Student: The target is a type II toxin-antitoxin system PemK/MazF family toxin from a Marinimicrobia bacterium.

Target sequence: MNKNYNKWDIVLIKLRRAAKTFKRPALIISPKQYNSEGLVVILPITSRVDTRMKQMDYYITNWKESGLPKPSLVKLRFATISVRIIDKKIGTLHEEDVFNLLNLL

Starting nanobody: QVQLQESGGGLVQAGGSLRLSCTYSGQISSITVFGWFRQAPGKERETVATILVADGRTQYADAVKGRFTISRDNAKDTVYLEMNSLKPEDTAVYYCASGLRLSPSDYRVNWGQGTQVTVSS

Predicted structure:
């Protein structure tokens, strides 16, 4: 079943590395009309919040309200992915964080 | 569309105080958040403070926490940044910004033109 994801949704994506499958959060940034074509544009989310590595990264102030289990940041590294590798939606980026993220770009 | 007009910038001695004002008009009911940002010469723009419209919750950059206060006066359609214990490092152009939710997927940010704050030693 193809799910239709909205801009600002936080999803888990399924990744394979060295024969292991694991899940990582990602932020949907593509408009809804493009998402229905089976592709989405995302920004990766990581819980590795080392401040020395993230001058251009966005630390998510309201990570808990956004549905994330840990303090996390958005990496400003755009990627296009297939909706087929999305496991599920886990939340939506809080509107204060949307505001702050857009102001960095 | 929302219009933002900053005022209150100027030259002040280190240790001094200023209050910036940002008057807003237009599609006010769509605004969800206000913020103050600053940009010093040769540096990237940074968040100073934000205030949520729904519940008045505020957030501050670490560098200004305890010295700056963001507030909103709904009767005057104005957001304030009260700046105390100013340091030369606070010298920057300060911008007011508003976040607008026009639809579930249409979120926009409007900016003021900025106001210069210069803190002399």
């Amino acid at each position: 079943m193809n799910k239709n994801y909205n801009k600002w949704d936080i999803v888990l994506i399924k990744l394979r590395r060295a024969a292991k499958t694991f899940k990582r959060p990602a932020l949907i940034i593509s408009p809804k009309q493009y998402n229905s074509e089976g592709l989405v544009v995302i920004l990766p989310i990581t819980s590795r919040v080392d401040t020395r590595m993230k001058q251009m990264d966005y630390y998510i102030t309201n990570w808990k309200e956004s549905g994330l289990p840990k303090p996390s940041l958005v990496k400003l590294r755009f990627a296009t992915i297939s909706v087929r590798i999305i496991d599920k939606k886990i939340g939506t980026l809080h509107e204060e964080d949307v505001f702050n993220l857009l102001n960095l770009l | 569309q929302v219009q933002l007009q900053e005022s209150g910038g100027g030259l002040v001695q280190a240790g001094g105080s200023l209050r910036l004002s940002c008057t807003y008009s237009g599609q006010i009911s769509s605004i969800t958040v206000f913020g103050w940002f600053r940009q010093a010469p040769g540096k990237e723009r940074e968040t100073v403070a934000t205030i949520l419209v729904a519940d008045g919750r505020t957030q501050y950059a670490d560098a200004v926490k305890g010295r700056f206060t963001i507030s909103r006066d709904n009767a005057k359609d104005t957001v304030y940044l009260e700046m105390n214990s100013l340091k030369p490092e606070d010298t920057a152009v300060y911008y007011c910004a508003s976040g607008l939710r026009l639809s579930p997927s249409d979120y926009r940010v409007n900016w003021g033109q900025g106001t210069q704050v210069t803190v002399s030693s």

All structures and binding outcomes here are computed, and none is measured.

Numbering each chain sequentially, what does Thr32Arg + Val33Trp + Ala97Tyr + Tyr107Thr do to the nanobody in the first round?

Tutor: It underperforms the starting design in silico. Neither version settles into a reliable position on the target, so contacts cannot explain the difference. The start remains the running best.

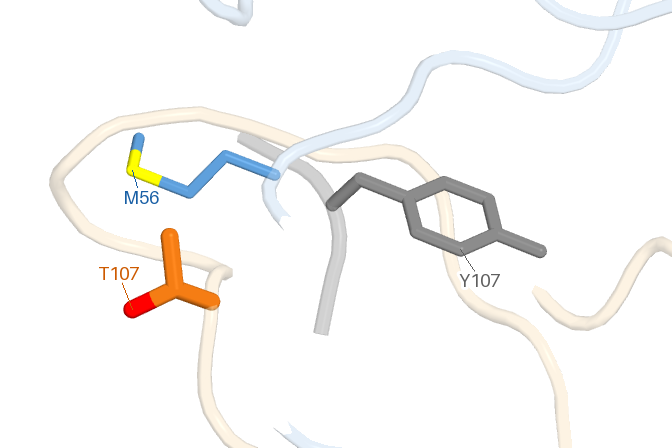
Tyr107Thr near target Met56, with the old binder overlaid on the new pose; in close-ups, old side chains are gray, new ones orange and target residues blue. Each close-up shows one of several predicted models, with close polar atoms joined by dashes; the description keeps to bonds found in a majority of the models.

Student: What about Val33Leu alone, in CDR1?

Tutor: That is expected to be a weaker binder. Leucine is a little longer and just as hydrophobic, but placement stays uncertain with either residue. The substitution is dropped.

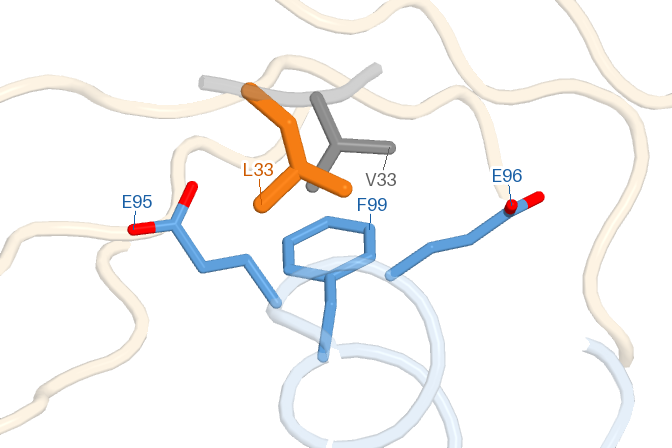
Val33Leu with target Glu95, Glu96 and Phe99.

Student: And Gly99Asp, in CDR3?

Tutor: The modelled interaction gets weaker. Aspartate adds negative charge and restricts a flexible backbone, though without a trustworthy pose neither effect can be blamed. Glycine stays.

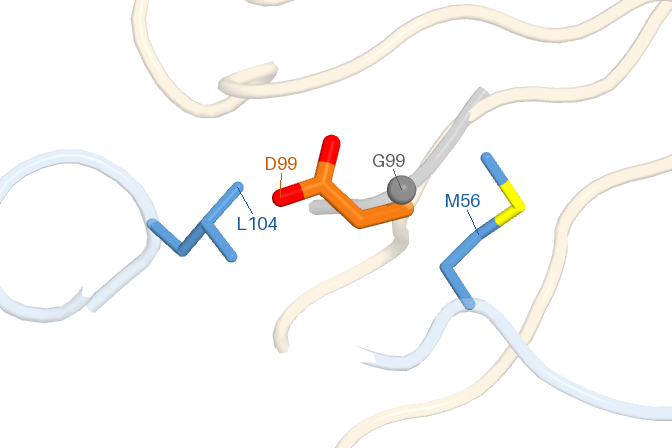
Gly99Asp with target Met56 and Leu104, the old binder overlaid on the new pose.

Student: How does Leu52Met + Ala97Val + Ser98Arg + Tyr107Lys fare?

Tutor: These CDR2 and CDR3 changes are predicted to be damaging as a group. There is still no dependable complex to interpret, and none is kept.

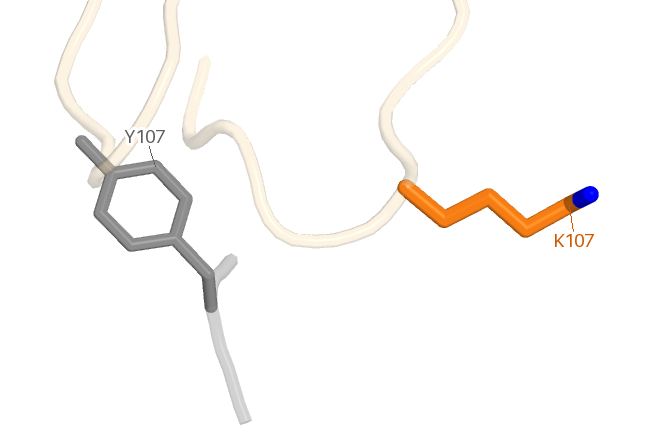
Tyr107Lys, the old binder overlaid on the new pose, with no target residue close enough to draw.

Student: What comes of Arg57Ala + Ser98Asp + Arg101Ser + Val109Gly?

Tutor: It also underperforms the start in silico. The set makes CDR2 and CDR3 less positive and trims hydrophobic bulk, but the binding position remains unresolved, so the cause is unclear.

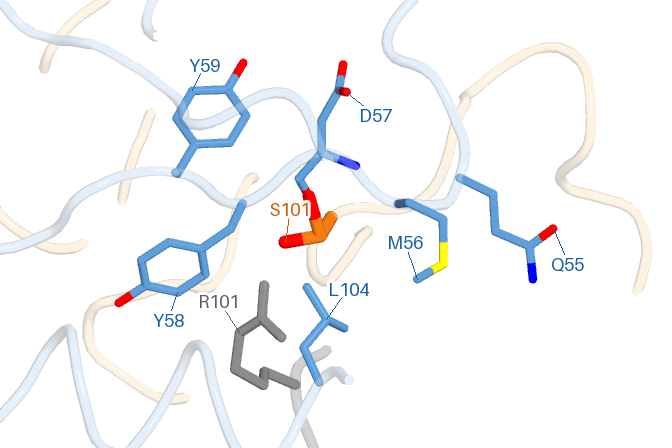
Arg101Ser with target Gln55 to Tyr59 and Leu104, the old binder overlaid on the new pose.

Student: What does Thr32Val do in CDR1?

Tutor: The modelled interaction gets much stronger, and this becomes the running best. A well-defined complex appears, with binder Val32 resting against target Glu95, beside a helical surface that includes Phe99. Valine has threonine's shape with a methyl replacing the hydroxyl, which may help the loop settle there. That contact alone hardly explains so large a gain.

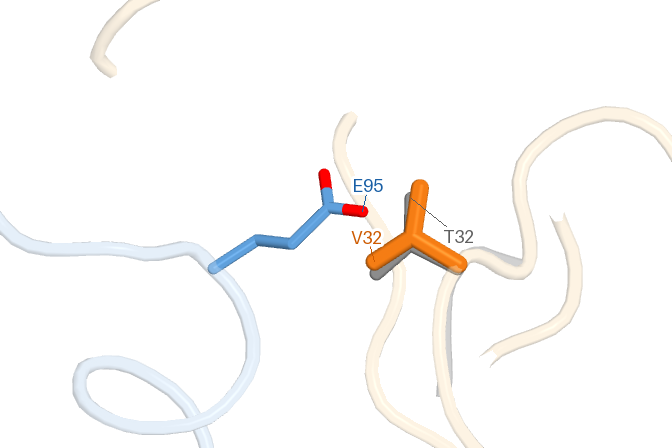
Thr32Val with target Glu95.

Student: Building on that, what about Val32Ile + Val33Ile + Phe34Leu + Leu52Trp?

Tutor: It is predicted to destabilize the complex severely, and the defined pose disappears. In the running best, binder Val32 meets target Glu95, Val33 lies against Phe99, Phe34 grazes that same ring, and Leu52 contacts His94 and Glu96. Added bulk may crowd this patch, but no individual substitution can be blamed. All are discarded.

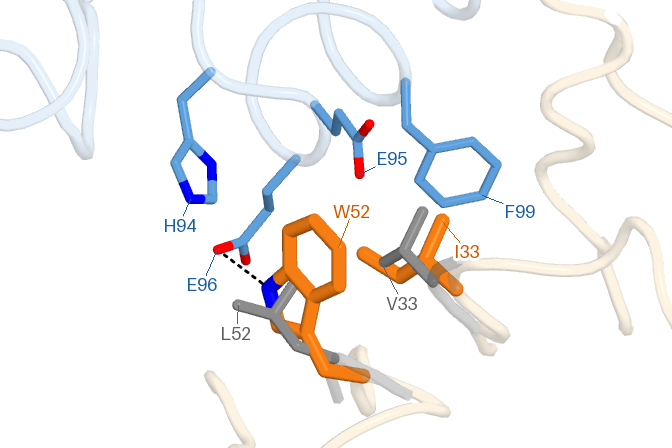
Leu52Trp and Val33Ile with target His94, Glu95, Glu96 and Phe99.

Student: And Val33Leu + Leu52Arg + Gly99Leu + Ser105Gly?

Tutor: This outperforms the running best in silico and replaces it. Binder Leu33 reaches target Glu95 and Glu96 as well as Phe99. Binder Leu99 nestles against target Glu95 and Phe99, where glycine only brushed the ring. Arg52 trades leucine's packing for a hydrogen bond to target His94, while Gly105 preserves serine's backbone hydrogen bond to target Trp8.

In the binder's framework, Arg45 and Thr47 gain hydrogen bonds to target Asn103 and Asn100, respectively. Binder Thr50 loses its hydrogen bond to Glu96, and Gln59 its contact with Thr61. Fuller coverage of Phe99 plausibly helps, but the credit is shared. Val33Leu was unfavorable alone in the starting design, so its value may depend on its neighbors.

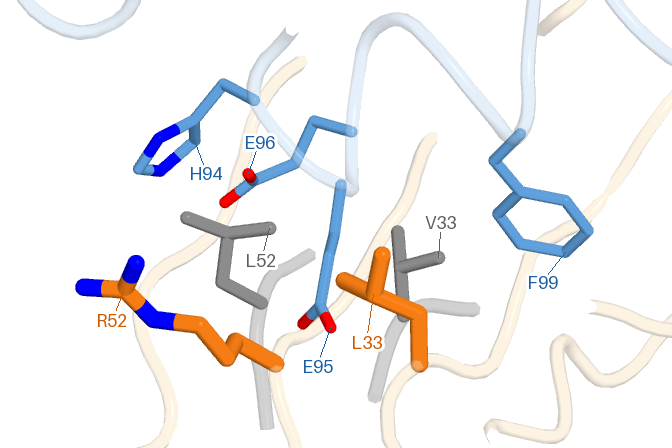
Val33Leu and Leu52Arg with target His94, Glu95, Glu96 and Phe99.

Student: What happens with Asp55Asn, in CDR2?

Tutor: It is predicted to be advantageous and joins the running best. Neither residue touches the target consistently, but binder Arg52 gains a salt bridge to target Glu95, while Val32 loses its contact there. Removing a negative charge may free Arg52 or ease repulsion from the target's glutamates.

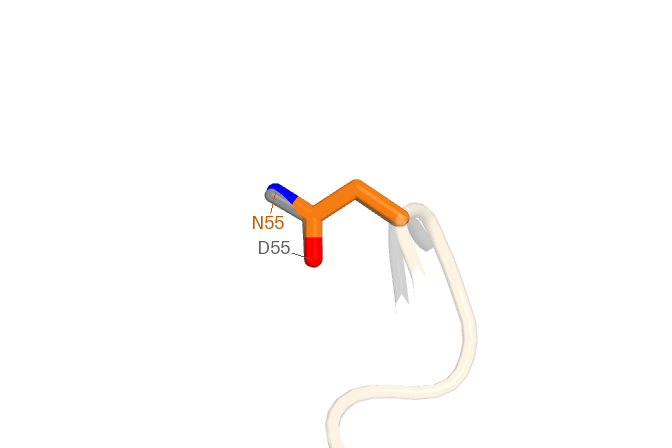
Asp55Asn, with no target residue close enough to draw.

Student: How about Ala97Tyr, in CDR3?

Tutor: That is expected to be a far weaker binder. The small methyl of binder Ala97 sits against target Phe99, and with tyrosine no reliable pose remains. There is probably no room for another ring here, so alanine stays.

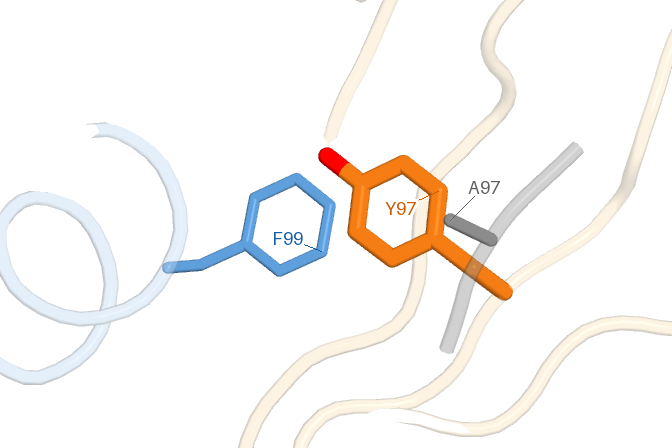
Ala97Tyr with target Phe99.

Student: And Ile28Thr, in CDR1?

Tutor: It is predicted to be tolerated, with essentially no change. Neither side chain makes lasting contact with the target, which probably explains why polarity matters little here. The running best keeps isoleucine.

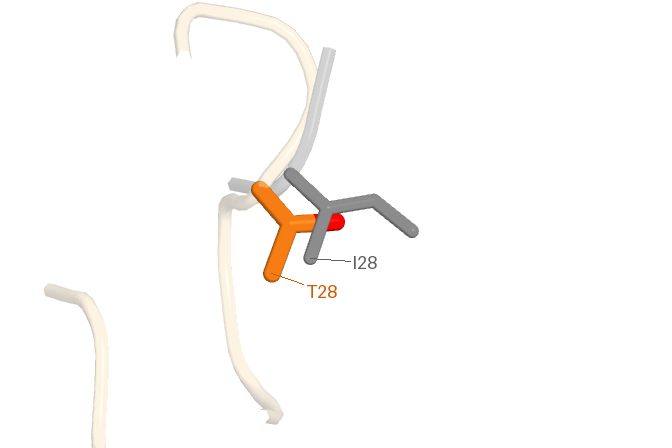
Ile28Thr, with no target residue close enough to draw.

Student: What does Pro104Ser do in CDR3?

Tutor: The modelled interaction stays about as strong. Neither residue engages the target steadily, but the neighboring contacts change. Binder Gly105 loses its backbone hydrogen bond to target Trp8, while binder Asp106 gains a hydrogen bond to Trp8 and a salt bridge to Lys7. The exchange seems to even out, and proline is retained.

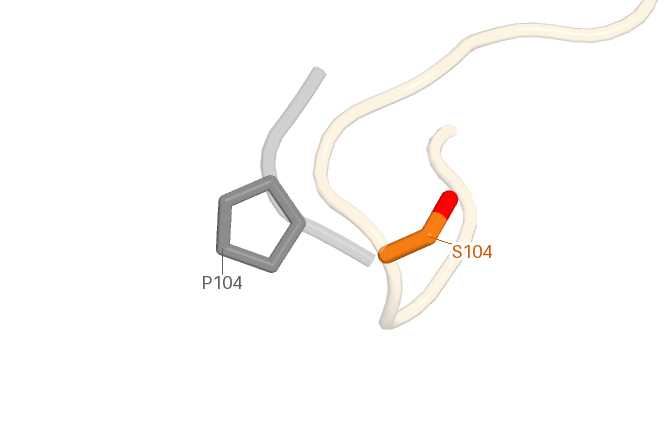
Pro104Ser, the old binder overlaid on the new pose, with no target residue close enough to draw.

Student: What about Arg101His, in the same loop?

Tutor: It is predicted to destabilize the complex. Binder Arg101 forms a salt bridge with target Glu95, whereas the shorter, mostly neutral histidine finds no steady partner. Binder Val32 regains Glu95 and Arg52 regains its hydrogen bond to His94, but these apparently cannot replace the charge pair. Arginine stays.

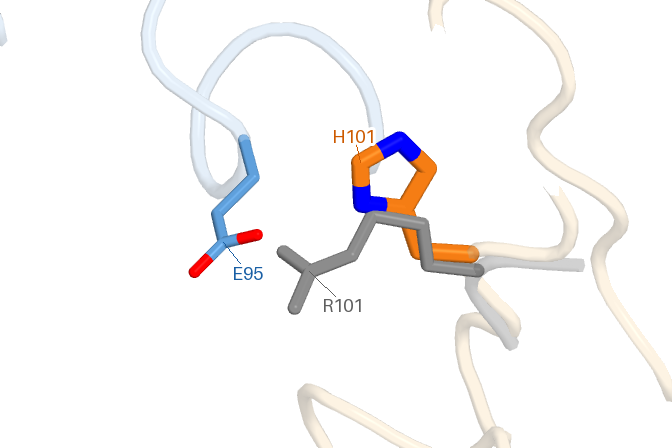
Arg101His with target Glu95.

Student: How does Gly105Lys turn out?

Tutor: It underperforms in silico by a wide margin, despite making new contacts. Binder Lys105 keeps the backbone hydrogen bond to target Trp8, forms a salt bridge with Asp9, and both packs against and hydrogen-bonds to Thr92. However, it also approaches the target's positive Lys89, and binder Arg45 loses its backbone hydrogen bond to Asn103. Repulsion and a shifted fit may outweigh the gains, so glycine is kept.

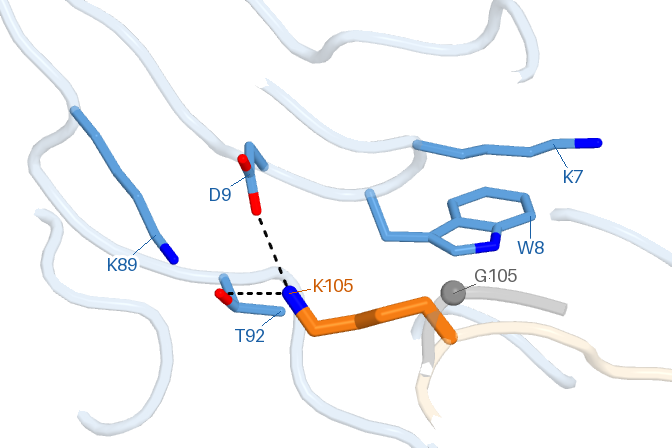
Gly105Lys with target Lys7, Trp8, Asp9, Lys89 and Thr92.

Student: And Leu99Lys?

Tutor: The modelled interaction gets much weaker, and the binder's placement becomes uncertain. Binder Leu99 covers target Glu95 and Phe99. Although lysine could in principle pair with the glutamate, burying a charge beside the aromatic ring is probably costly. Aspartate was also unfavorable here, albeit in the starting design. Leucine stays.

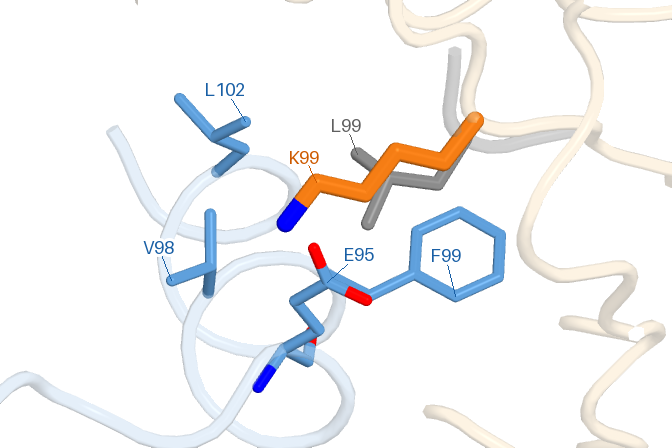
Leu99Lys with target Glu95, Val98, Phe99 and Leu102, the variant overlaid on the earlier design's pose.

Student: What is the effect of Leu33Ser + Arg57Thr + Gly105Val + Val109Ile?

Tutor: The combination is predicted to be severely damaging and is not adopted. Binder position 33 loses target Glu95, Glu96 and Phe99, and position 109 loses Phe99 and Leu102. The hydrogen bonds from position 57 to His94 and from 105 to Trp8 vanish. Contacts made by binder Arg45, Arg52 and Gln59 go too. Serine's poor hydrophobic coverage may contribute, but the disruption is too widespread to assign.

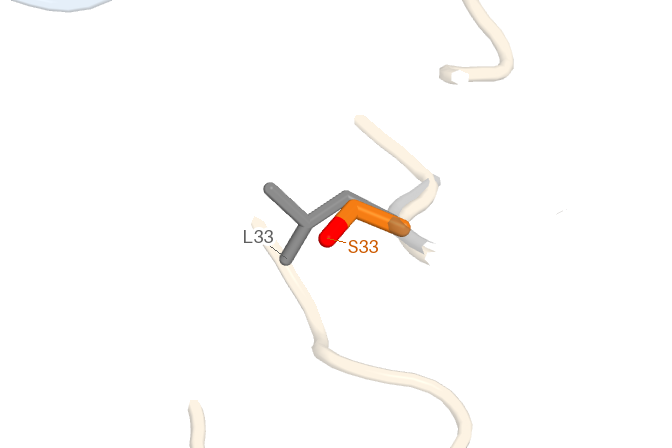
Leu33Ser, the old binder overlaid on the new pose, with no target residue close enough to draw.

Student: And Val109Ala by itself, in CDR3?

Tutor: It performs about equally in silico. Alanine still touches target Phe99 and Leu102, as valine does, so a small nonpolar side chain seems sufficient. With no clear gain, valine remains.

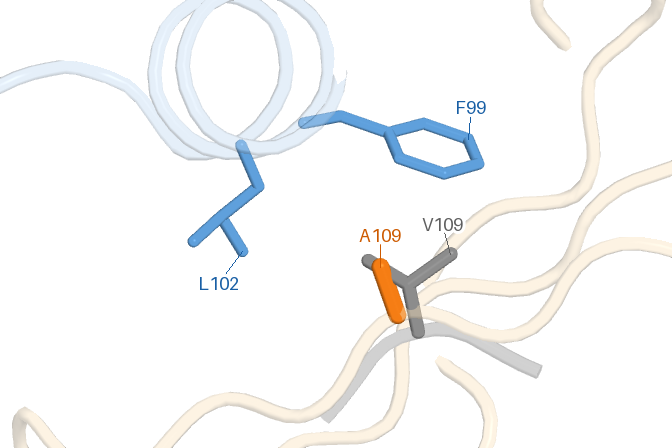
Val109Ala with target Phe99 and Leu102.

Student: Which design is best overall?

Tutor: The one from round nine, carrying Thr32Val + Val33Leu + Leu52Arg + Asp55Asn + Gly99Leu + Ser105Gly. It has a confidently modelled interface and is expected to be a far stronger binder than the start.

Final sequence: QVQLQESGGGLVQAGGSLRLSCTYSGQISSIVLFGWFRQAPGKERETVATIRVANGRTQYADAVKGRFTISRDNAKDTVYLEMNSLKPEDTAVYYCASLLRLSPGDYRVNWGQGTQVTVSS

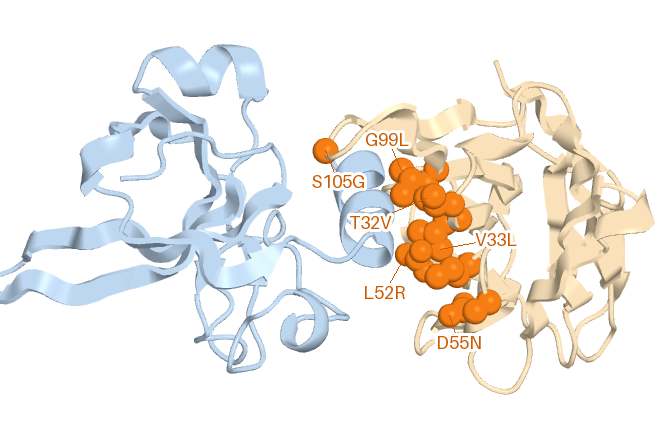
The final complex, with the target pale blue, the binder pale orange and side chains that differ from the start as orange spheres.

Student: So what does this target want from a binder?

Tutor: The predictions favor a close hydrophobic fit around target Phe99, supplied by binder Leu33, Phe37, Thr50, Ala97, Leu99 and Val109. Position 97 appears to need a small side chain and 99 a nonpolar one, while 109 accepts valine or alanine. Valine is favored over threonine at 32, even without lasting contact in the final complex.

Beside that patch, they favor positive charge facing the target's glutamates: binder Arg52 pairs with Glu95 and Glu96, and Arg101 with Glu95. Neutral asparagine is preferred to aspartate at 55.

Around the rim, binder Arg57 hydrogen-bonds to target His94, Gln59 to Asn62, and the Gly105 backbone to Trp8. Binder Tyr107 lies against Trp8 and Val98 and hydrogen-bonds to Glu95. The framework contributes too, with Thr47 meeting target Asn100, and Arg45 and Trp111 meeting Asn103. Most of these rim contacts are untested individually.

The predictions argue against a bulky ring at binder position 97, charge at 99, losing the arginine at 101, and lysine at 105 near target Lys89. Positive charge appears useful where it meets the glutamates without intruding on the packing around Phe99.